# Designing a minibinder against an RNA polymerase sigma-70 region 2 protein

The target was an RNA polymerase sigma-70 region 2 domain-containing protein from Bacillaceae.

Target sequence: MIMKDIRNTDFQLILDQYKNMIHYHIHRMKIRDPHDEFLQEGIMALFLACNGYDETKGDFNAYVSRMIRFRLIDYLRKIIREQEKVDLLINETHTLAVIQEEEDLMEKQEFWDKIKQLLTDKQYKWVYWKIKHDLTIKEIAHIEDTTEDAVKNWGREAKRKLKEQPFIMECRGK

Starting binder sequence: SEDRRLILILKYLYAESEKEENSKYLEQLKKKGDNSKELIDVIKKKMEKYSKQMESYVELMEELD

All structures and outcomes described here were predicted by computation, and none was measured in an experiment.

## 1. Positions 3, 24, 39 and 53

The first design gave the binder glutamate in place of Asp3, glutamate in place of Lys24, tyrosine in place of Leu39 and leucine in place of Gln53. It was predicted to bind far more weakly than the starting design, which was kept.

Asp3 had formed salt bridges with target Lys159 and Lys163, and Leu39 had rested against target Phe11 and Phe47, while the other two residues were peripheral. The variant could not be placed reliably on the target, so positions 3 and 39 were only suspects.

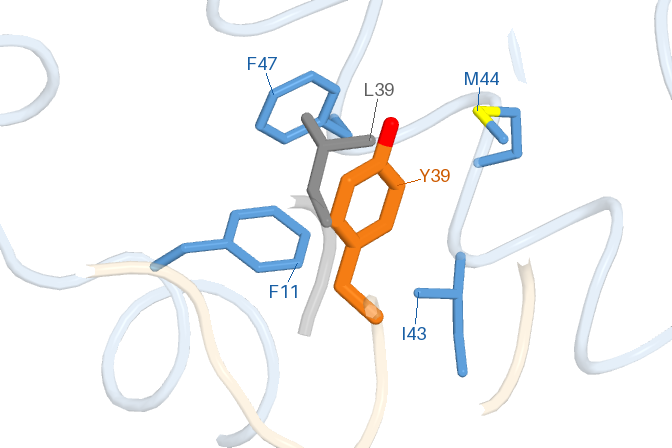
Tyrosine (orange) in place of binder Leu39 (gray), with target Phe11, Ile43, Met44 and Phe47 in blue. Throughout, dashed lines are the polar contacts of just the one model drawn; only those that persist from model to model count as bonds in the text.

## 2. Positions 14 and 21

With isoleucine in place of Tyr14 and glutamine in place of Glu21, predicted affinity increased, and both mutations were carried forward.

Isoleucine met the same target residues as tyrosine had: Phe111, Trp112, Ile131 and Lys132. Gln21 settled against target Gln109, which the glutamate had only grazed, and binder Tyr12 gained contacts with target Cys171 and Gly173. A compact aliphatic side chain may have suited the largely hydrophobic patch around position 14, but neither mutation was tested alone.

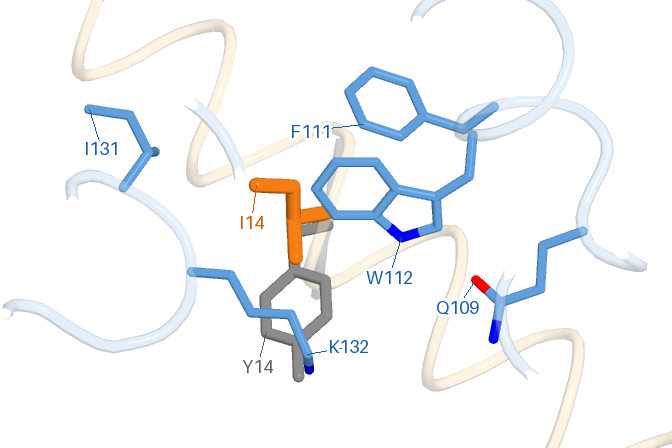
Isoleucine in place of binder Tyr14, with target Gln109, Phe111, Trp112, Ile131 and Lys132.

## 3. Position 9

This design carried serine in place of Ile9. The modelled interface improved, making it the best design so far.

Isoleucine had lain against target Ile168 and Cys171. Serine still touched Ile168 and added a hydrogen bond to its backbone, while binder Leu10 gained contact with target Phe111. A small hydroxyl group can satisfy exposed backbone as a hydrocarbon cannot, which probably contributed to the gain.

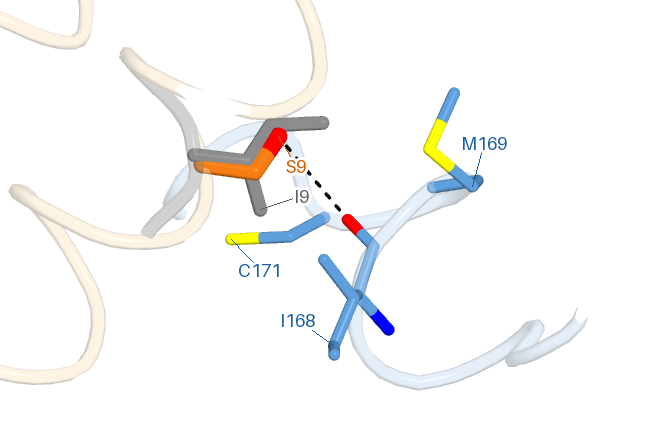
Serine in place of binder Ile9, with target Ile168, Met169 and Cys171.

## 4. Positions 6, 46, 49 and 50

Next came valine in place of Leu6, histidine in place of Lys46, arginine in place of Lys49 and proline in place of Tyr50. The design was predicted to bind more tightly, and all four mutations were retained.

Lys46 had paired with target Glu41 but sat near the like charge of target Arg71. Histidine hydrogen-bonded to both and touched target Met44, while Arg49 took over the salt bridge to Glu41 and leaned on target Tyr75. Val6 kept most of leucine's contacts, exchanging target Met169 for Ile168, and position 50 made no lasting contact before or after. Relief of charge repulsion was a plausible benefit, though no single mutation could be credited.

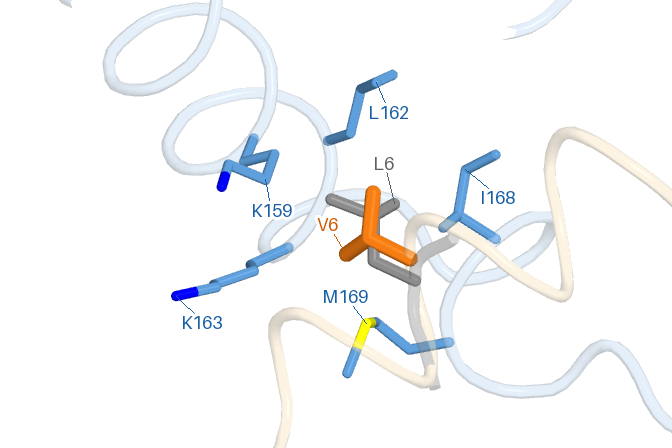
Valine in place of binder Leu6, with target Lys159, Leu162, Lys163, Ile168 and Met169.

## 5. Positions 22 and 39

Glycine in place of Asn22 and proline in place of Leu39 were strongly disfavored by the calculation. Design 4 remained the best design so far.

The binder shifted, position 39 left target Phe11 and Phe47, and binder Tyr25 lost target Met44, Phe47 and Leu48. Glycine and proline both tend to destabilize helices, so either may have disturbed the scaffold.

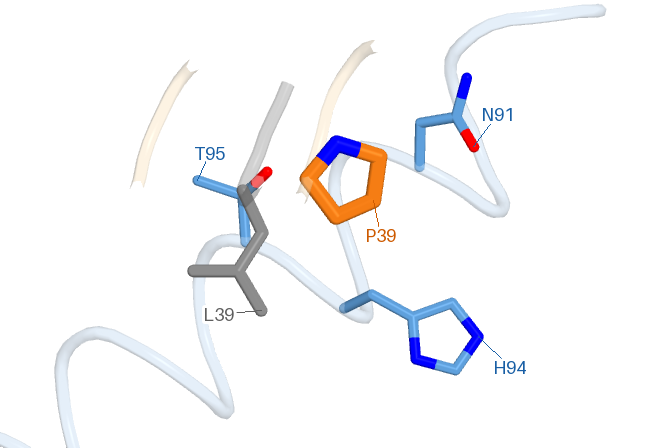
Proline in place of binder Leu39, with the old binder laid onto the new pose beside target Asn91, His94 and Thr95.

## 6. Positions 36 and 61

A design with threonine in place of Ser36 and alanine in place of Met61 was expected to be a much weaker binder and was discarded.

Ser36, in the loop between the binder's helices, had touched target Phe11 and hydrogen-bonded to target Gln12. Met61 had reached target Cys171 and Arg172. No dependable complex emerged, leaving loop crowding and lost methionine packing as conjectures.

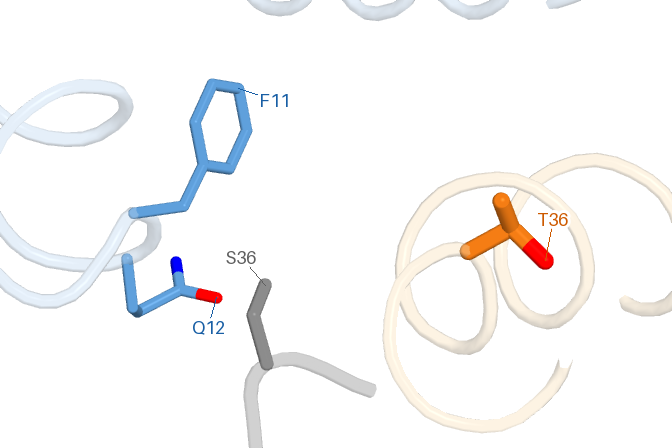
Threonine in place of binder Ser36, laid onto the earlier design's pose, with target Phe11 and Gln12.

## 7. Positions 14 and 42

Threonine was introduced in place of both Ile14 and Val42. Predicted affinity decreased sharply, and neither mutation was kept.

Thr14 only skimmed target Phe111, Trp112 and Ile131, against which isoleucine had packed. Thr42 preserved valine's contacts with target Gln40, Ile43 and Met44, but brought a hydroxyl to a mostly nonpolar surface. Both changes may have weakened hydrophobic packing.

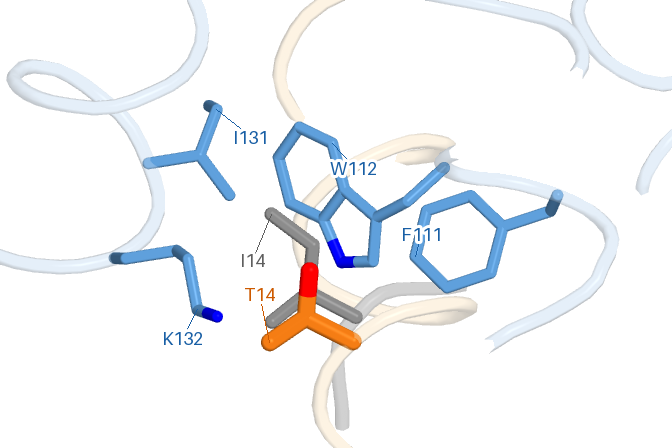
Threonine in place of binder Ile14, with target Phe111, Trp112, Ile131 and Lys132.

## 8. Positions 38 and 61

With arginine in place of Glu38 and alanine in place of Met61, the design was predicted to bind much more weakly and was set aside.

Its position on the target was uncertain. Glu38 had formed a salt bridge with target Lys19 and a hydrogen bond with target Gln12, so reversing its charge could have introduced repulsion. However, design 6 shared Ala61 and fared similarly, so the missing methionine might also have been responsible.

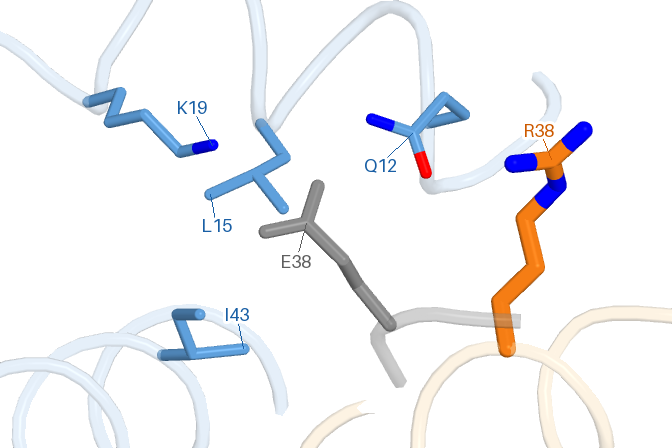
Arginine in place of binder Glu38, laid onto the earlier design's pose, with target Gln12, Leu15, Lys19 and Ile43.

## 9. Positions 3, 9, 25 and 34

This design combined serine in place of Asp3, arginine in place of Ser9, methionine in place of Tyr25 and lysine in place of Asp34. The calculation disfavored it heavily, and it was dropped.

The original residues had supplied salt bridges to target Lys159 and Lys163, hydrogen bonds to the target backbone at Ile168 and Phe11, and ring packing against target Met44, Phe47 and Leu48. Without a trustworthy model of the new complex, the cause remained unresolved.

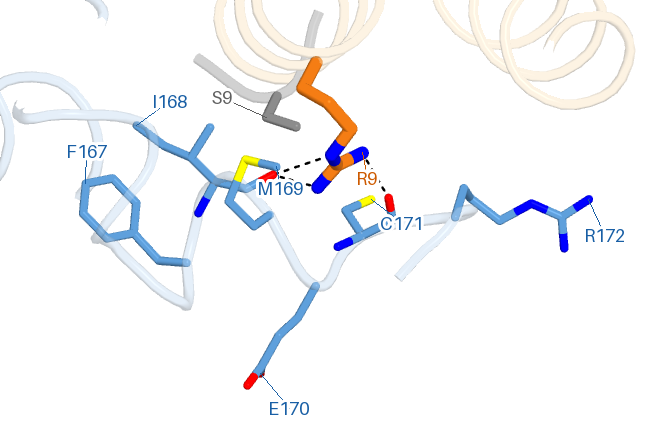
Arginine in place of binder Ser9, with target residues Phe167 through Arg172.

## 10. Positions 5, 39, 45 and 65

The binder received methionine in place of Arg5, phenylalanine in place of Leu39, arginine in place of Lys45 and isoleucine in place of Asp65. The modelled interface deteriorated, so design 4 stood.

Phe39 added contacts with target Ile43 and Met44, and Arg45 hydrogen-bonded to target Gln40. However, position 5 lost its hydrogen bond to the backbone of target Cys171, position 65 its salt bridge with target Arg172, and binder Asp3 its bridge with target Lys163. These losses may have outweighed the additions.

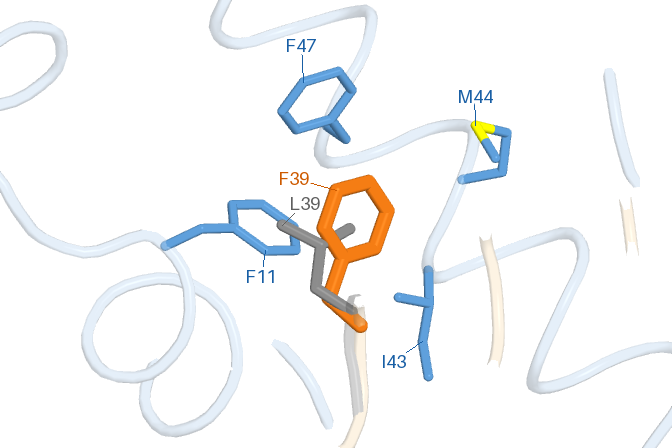
Phenylalanine in place of binder Leu39, with target Phe11, Ile43, Met44 and Phe47.

## 11. Positions 2 and 14

Aspartate in place of Glu2 and serine in place of Ile14 decreased predicted affinity and were not adopted.

Asp2 maintained the contacts with target Lys163 and Met169, whereas Ser14 scarcely reached the patch around target Phe111 and Trp112. Lost packing at position 14 was thus the likelier cause. The penalty was milder than in design 7, hinting that Thr42 had carried its own cost there.

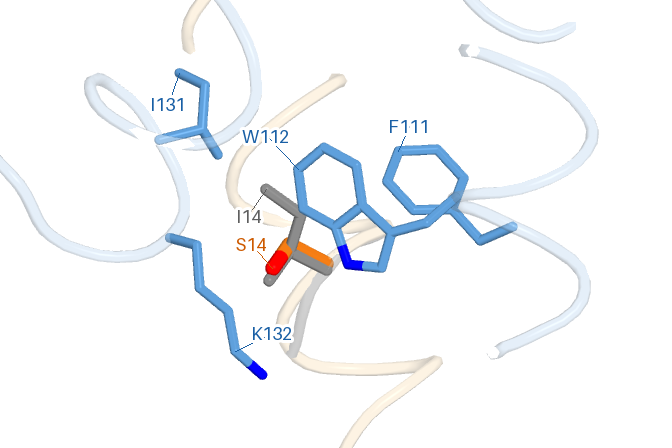
Serine in place of binder Ile14, with target Phe111, Trp112, Ile131 and Lys132.

## 12. Positions 21, 25, 38 and 39

The mutations here were leucine in place of Gln21, phenylalanine in place of Tyr25, aspartate in place of Glu38 and threonine in place of Leu39. The result was expected to be a far weaker binder and was discarded.

The binder moved, and all four positions lost their target partners, including Gln109, Met44, Lys19 and Phe11, respectively. Two of the changes were chemically conservative, but the rearrangement concealed whether either would have been tolerated alone.

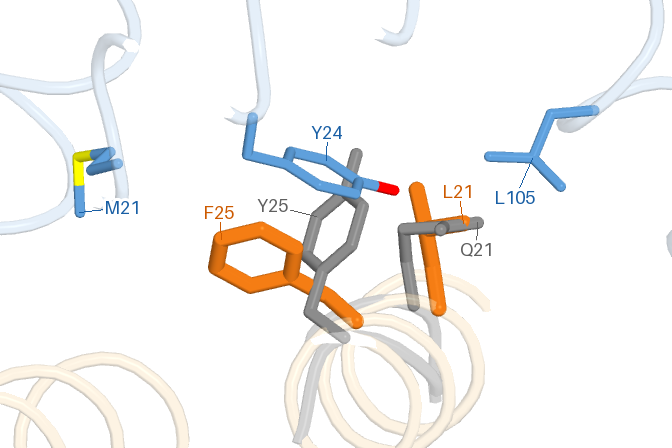
Phenylalanine in place of binder Tyr25 and leucine in place of Gln21, with the old binder laid onto the new pose beside target Met21, Tyr24 and Leu105.

## 13. Position 39

Phenylalanine in place of Leu39 was then tested alone. Predicted affinity decreased steeply, and leucine stayed.

The binder shifted, position 39 lost target Phe11 and Phe47, and binder Tyr25 again left its hydrophobic patch. The ring may have been harder to accommodate than leucine. Yet it had fitted in design 10, with a smaller overall penalty, and the contacts did not explain the difference.

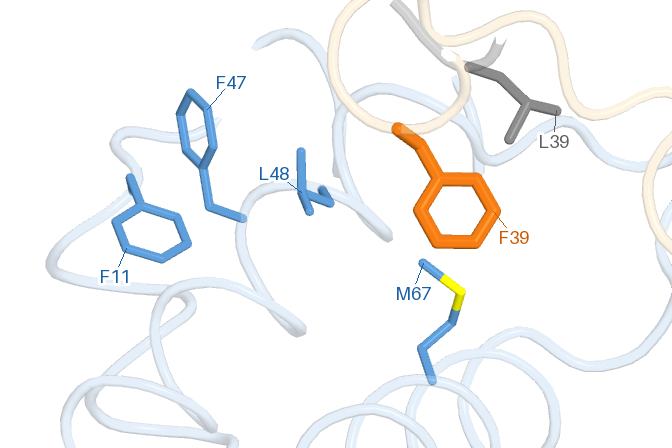
Phenylalanine in place of binder Leu39, with target Phe11, Phe47, Leu48 and Met67.

## 14. Positions 3, 17, 34 and 49

This design had asparagine in place of Asp3, alanine in place of Ser17, glutamine in place of Asp34 and lysine in place of Arg49. It was predicted to bind far more weakly and went no further.

No reliable binding arrangement was found. Neutral asparagine could not have reproduced the salt bridges to target Lys159 and Lys163, and alanine lacked a hydroxyl to offer target Gln109. The earlier interactions with target Phe11, Glu41 and Tyr75 were also at risk, so several losses may have accumulated.

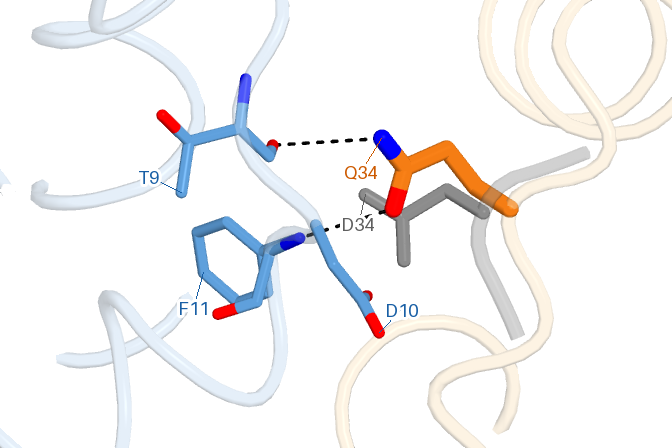
Glutamine in place of binder Asp34, with target Thr9, Asp10 and Phe11.

## 15. Position 9

With glutamate in place of Ser9, the modelled interface deteriorated markedly, and serine was retained.

Glutamate gained a salt bridge with target Arg172 but gave up the hydrogen bond to the backbone of target Ile168. Binder Glu2 and Arg5 also lost contact with target Met169. Together with design 3, this suggested that a small hydrogen-bonding side chain mattered more here than complementary charge.

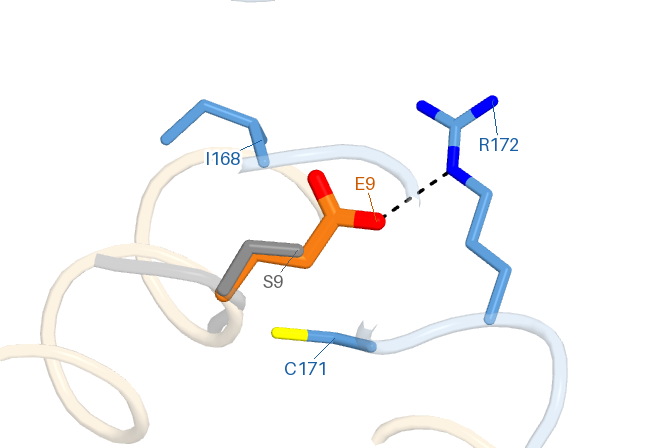
Glutamate in place of binder Ser9, with target Ile168, Cys171 and Arg172.

## 16. Positions 5, 36, 42 and 43

Lysine in place of Arg5, tyrosine in place of Ser36, asparagine in place of Val42 and methionine in place of Ile43 entered the binder together. The calculation strongly disfavored the set, and none was kept.

Lys5 reproduced arginine's contacts. The other three positions left the surface around target Phe11, Met44 and Phe47, ending up near target Val86, Ile90 and Thr93. Bulk at position 36 or polarity at position 42 may have driven the move.

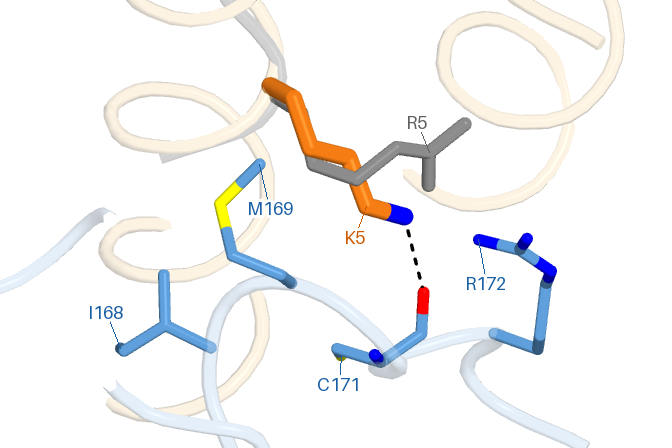
Lysine in place of binder Arg5, with the old binder laid onto the new pose beside target Ile168, Met169, Cys171 and Arg172.

## 17. Position 43

A design with valine in place of binder Ile43 was expected to be a weaker binder than the best design so far and was dropped.

Isoleucine had reached target Phe47, whereas valine, one carbon smaller, merely brushed target Met44. Binder Arg49 also lost contact with target Tyr75. The extra reach of isoleucine apparently helped.

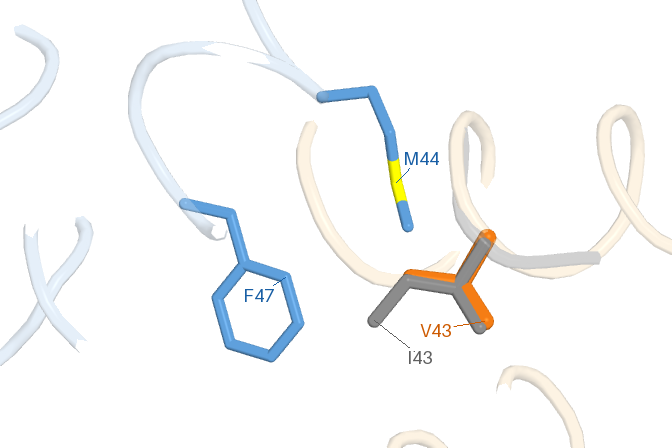
Valine in place of binder Ile43, with target Met44 and Phe47.

## 18. Position 5

Tyrosine in place of Arg5 decreased predicted affinity, so arginine remained.

Tyrosine lay against target Arg172, removing a like-charge pairing, but lost target Met169 and the hydrogen bond to the backbone of target Cys171. Binder Glu2 and Asp3 also lost interactions with target Lys163. The resemblance to design 10 suggested that Arg5 helped seat the start of the first helix.

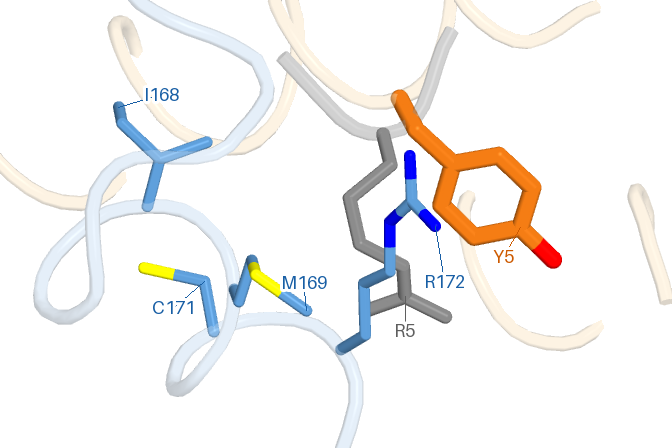
Tyrosine in place of binder Arg5, with target Ile168, Met169, Cys171 and Arg172.

## What the predictions favored

Design 4 was the best overall and was predicted to bind far more tightly than the starting design. Its new residues were Val6, Ser9, Ile14, Gln21, His46, Arg49 and Pro50, of which only Ser9 had been introduced alone.

Final binder sequence: SEDRRVILSLKYLIAESEKEQNSKYLEQLKKKGDNSKELIDVIKKHMERPSKQMESYVELMEELD

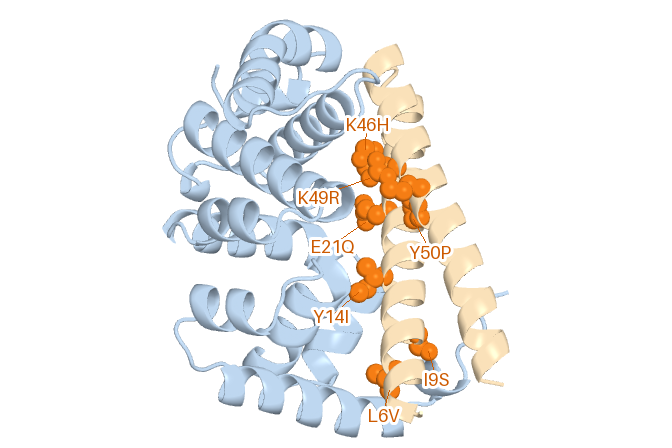
The whole final complex, with the target in pale blue, the binder in pale orange and side chains that differ from the start as orange spheres.

Along the binder's first helix, the predictions favored a hydrophobic face of Val6, Leu10, Leu13 and Ile14 against target Phe111, Trp112, Ile131, Leu162 and Ile168. Beside it, an acidic residue at position 3 paired with target Lys159 and Lys163, while a long basic residue at 5 and serine at 9 hydrogen-bonded to the target backbone. Neutral polar residues at 17 and 21 met target Gln109.

At the second hydrophobic patch, around target Phe11, Met44 and Phe47, the favored binder residues were Tyr25, Leu39, Val42 and Ile43. Polar pairings bordered them: Ser36 and Glu38 with target Gln12, Glu38 with target Lys19, and His46 and Arg49 with target Glu41.

The predictions argued against replacing binder Leu39, shortening Ile43, or placing glutamate at position 9 or tyrosine at position 5. Small polar residues at 14 or 42, a neutral residue at 3 and alanine at 61 also appeared best avoided, although these were tested only alongside other mutations.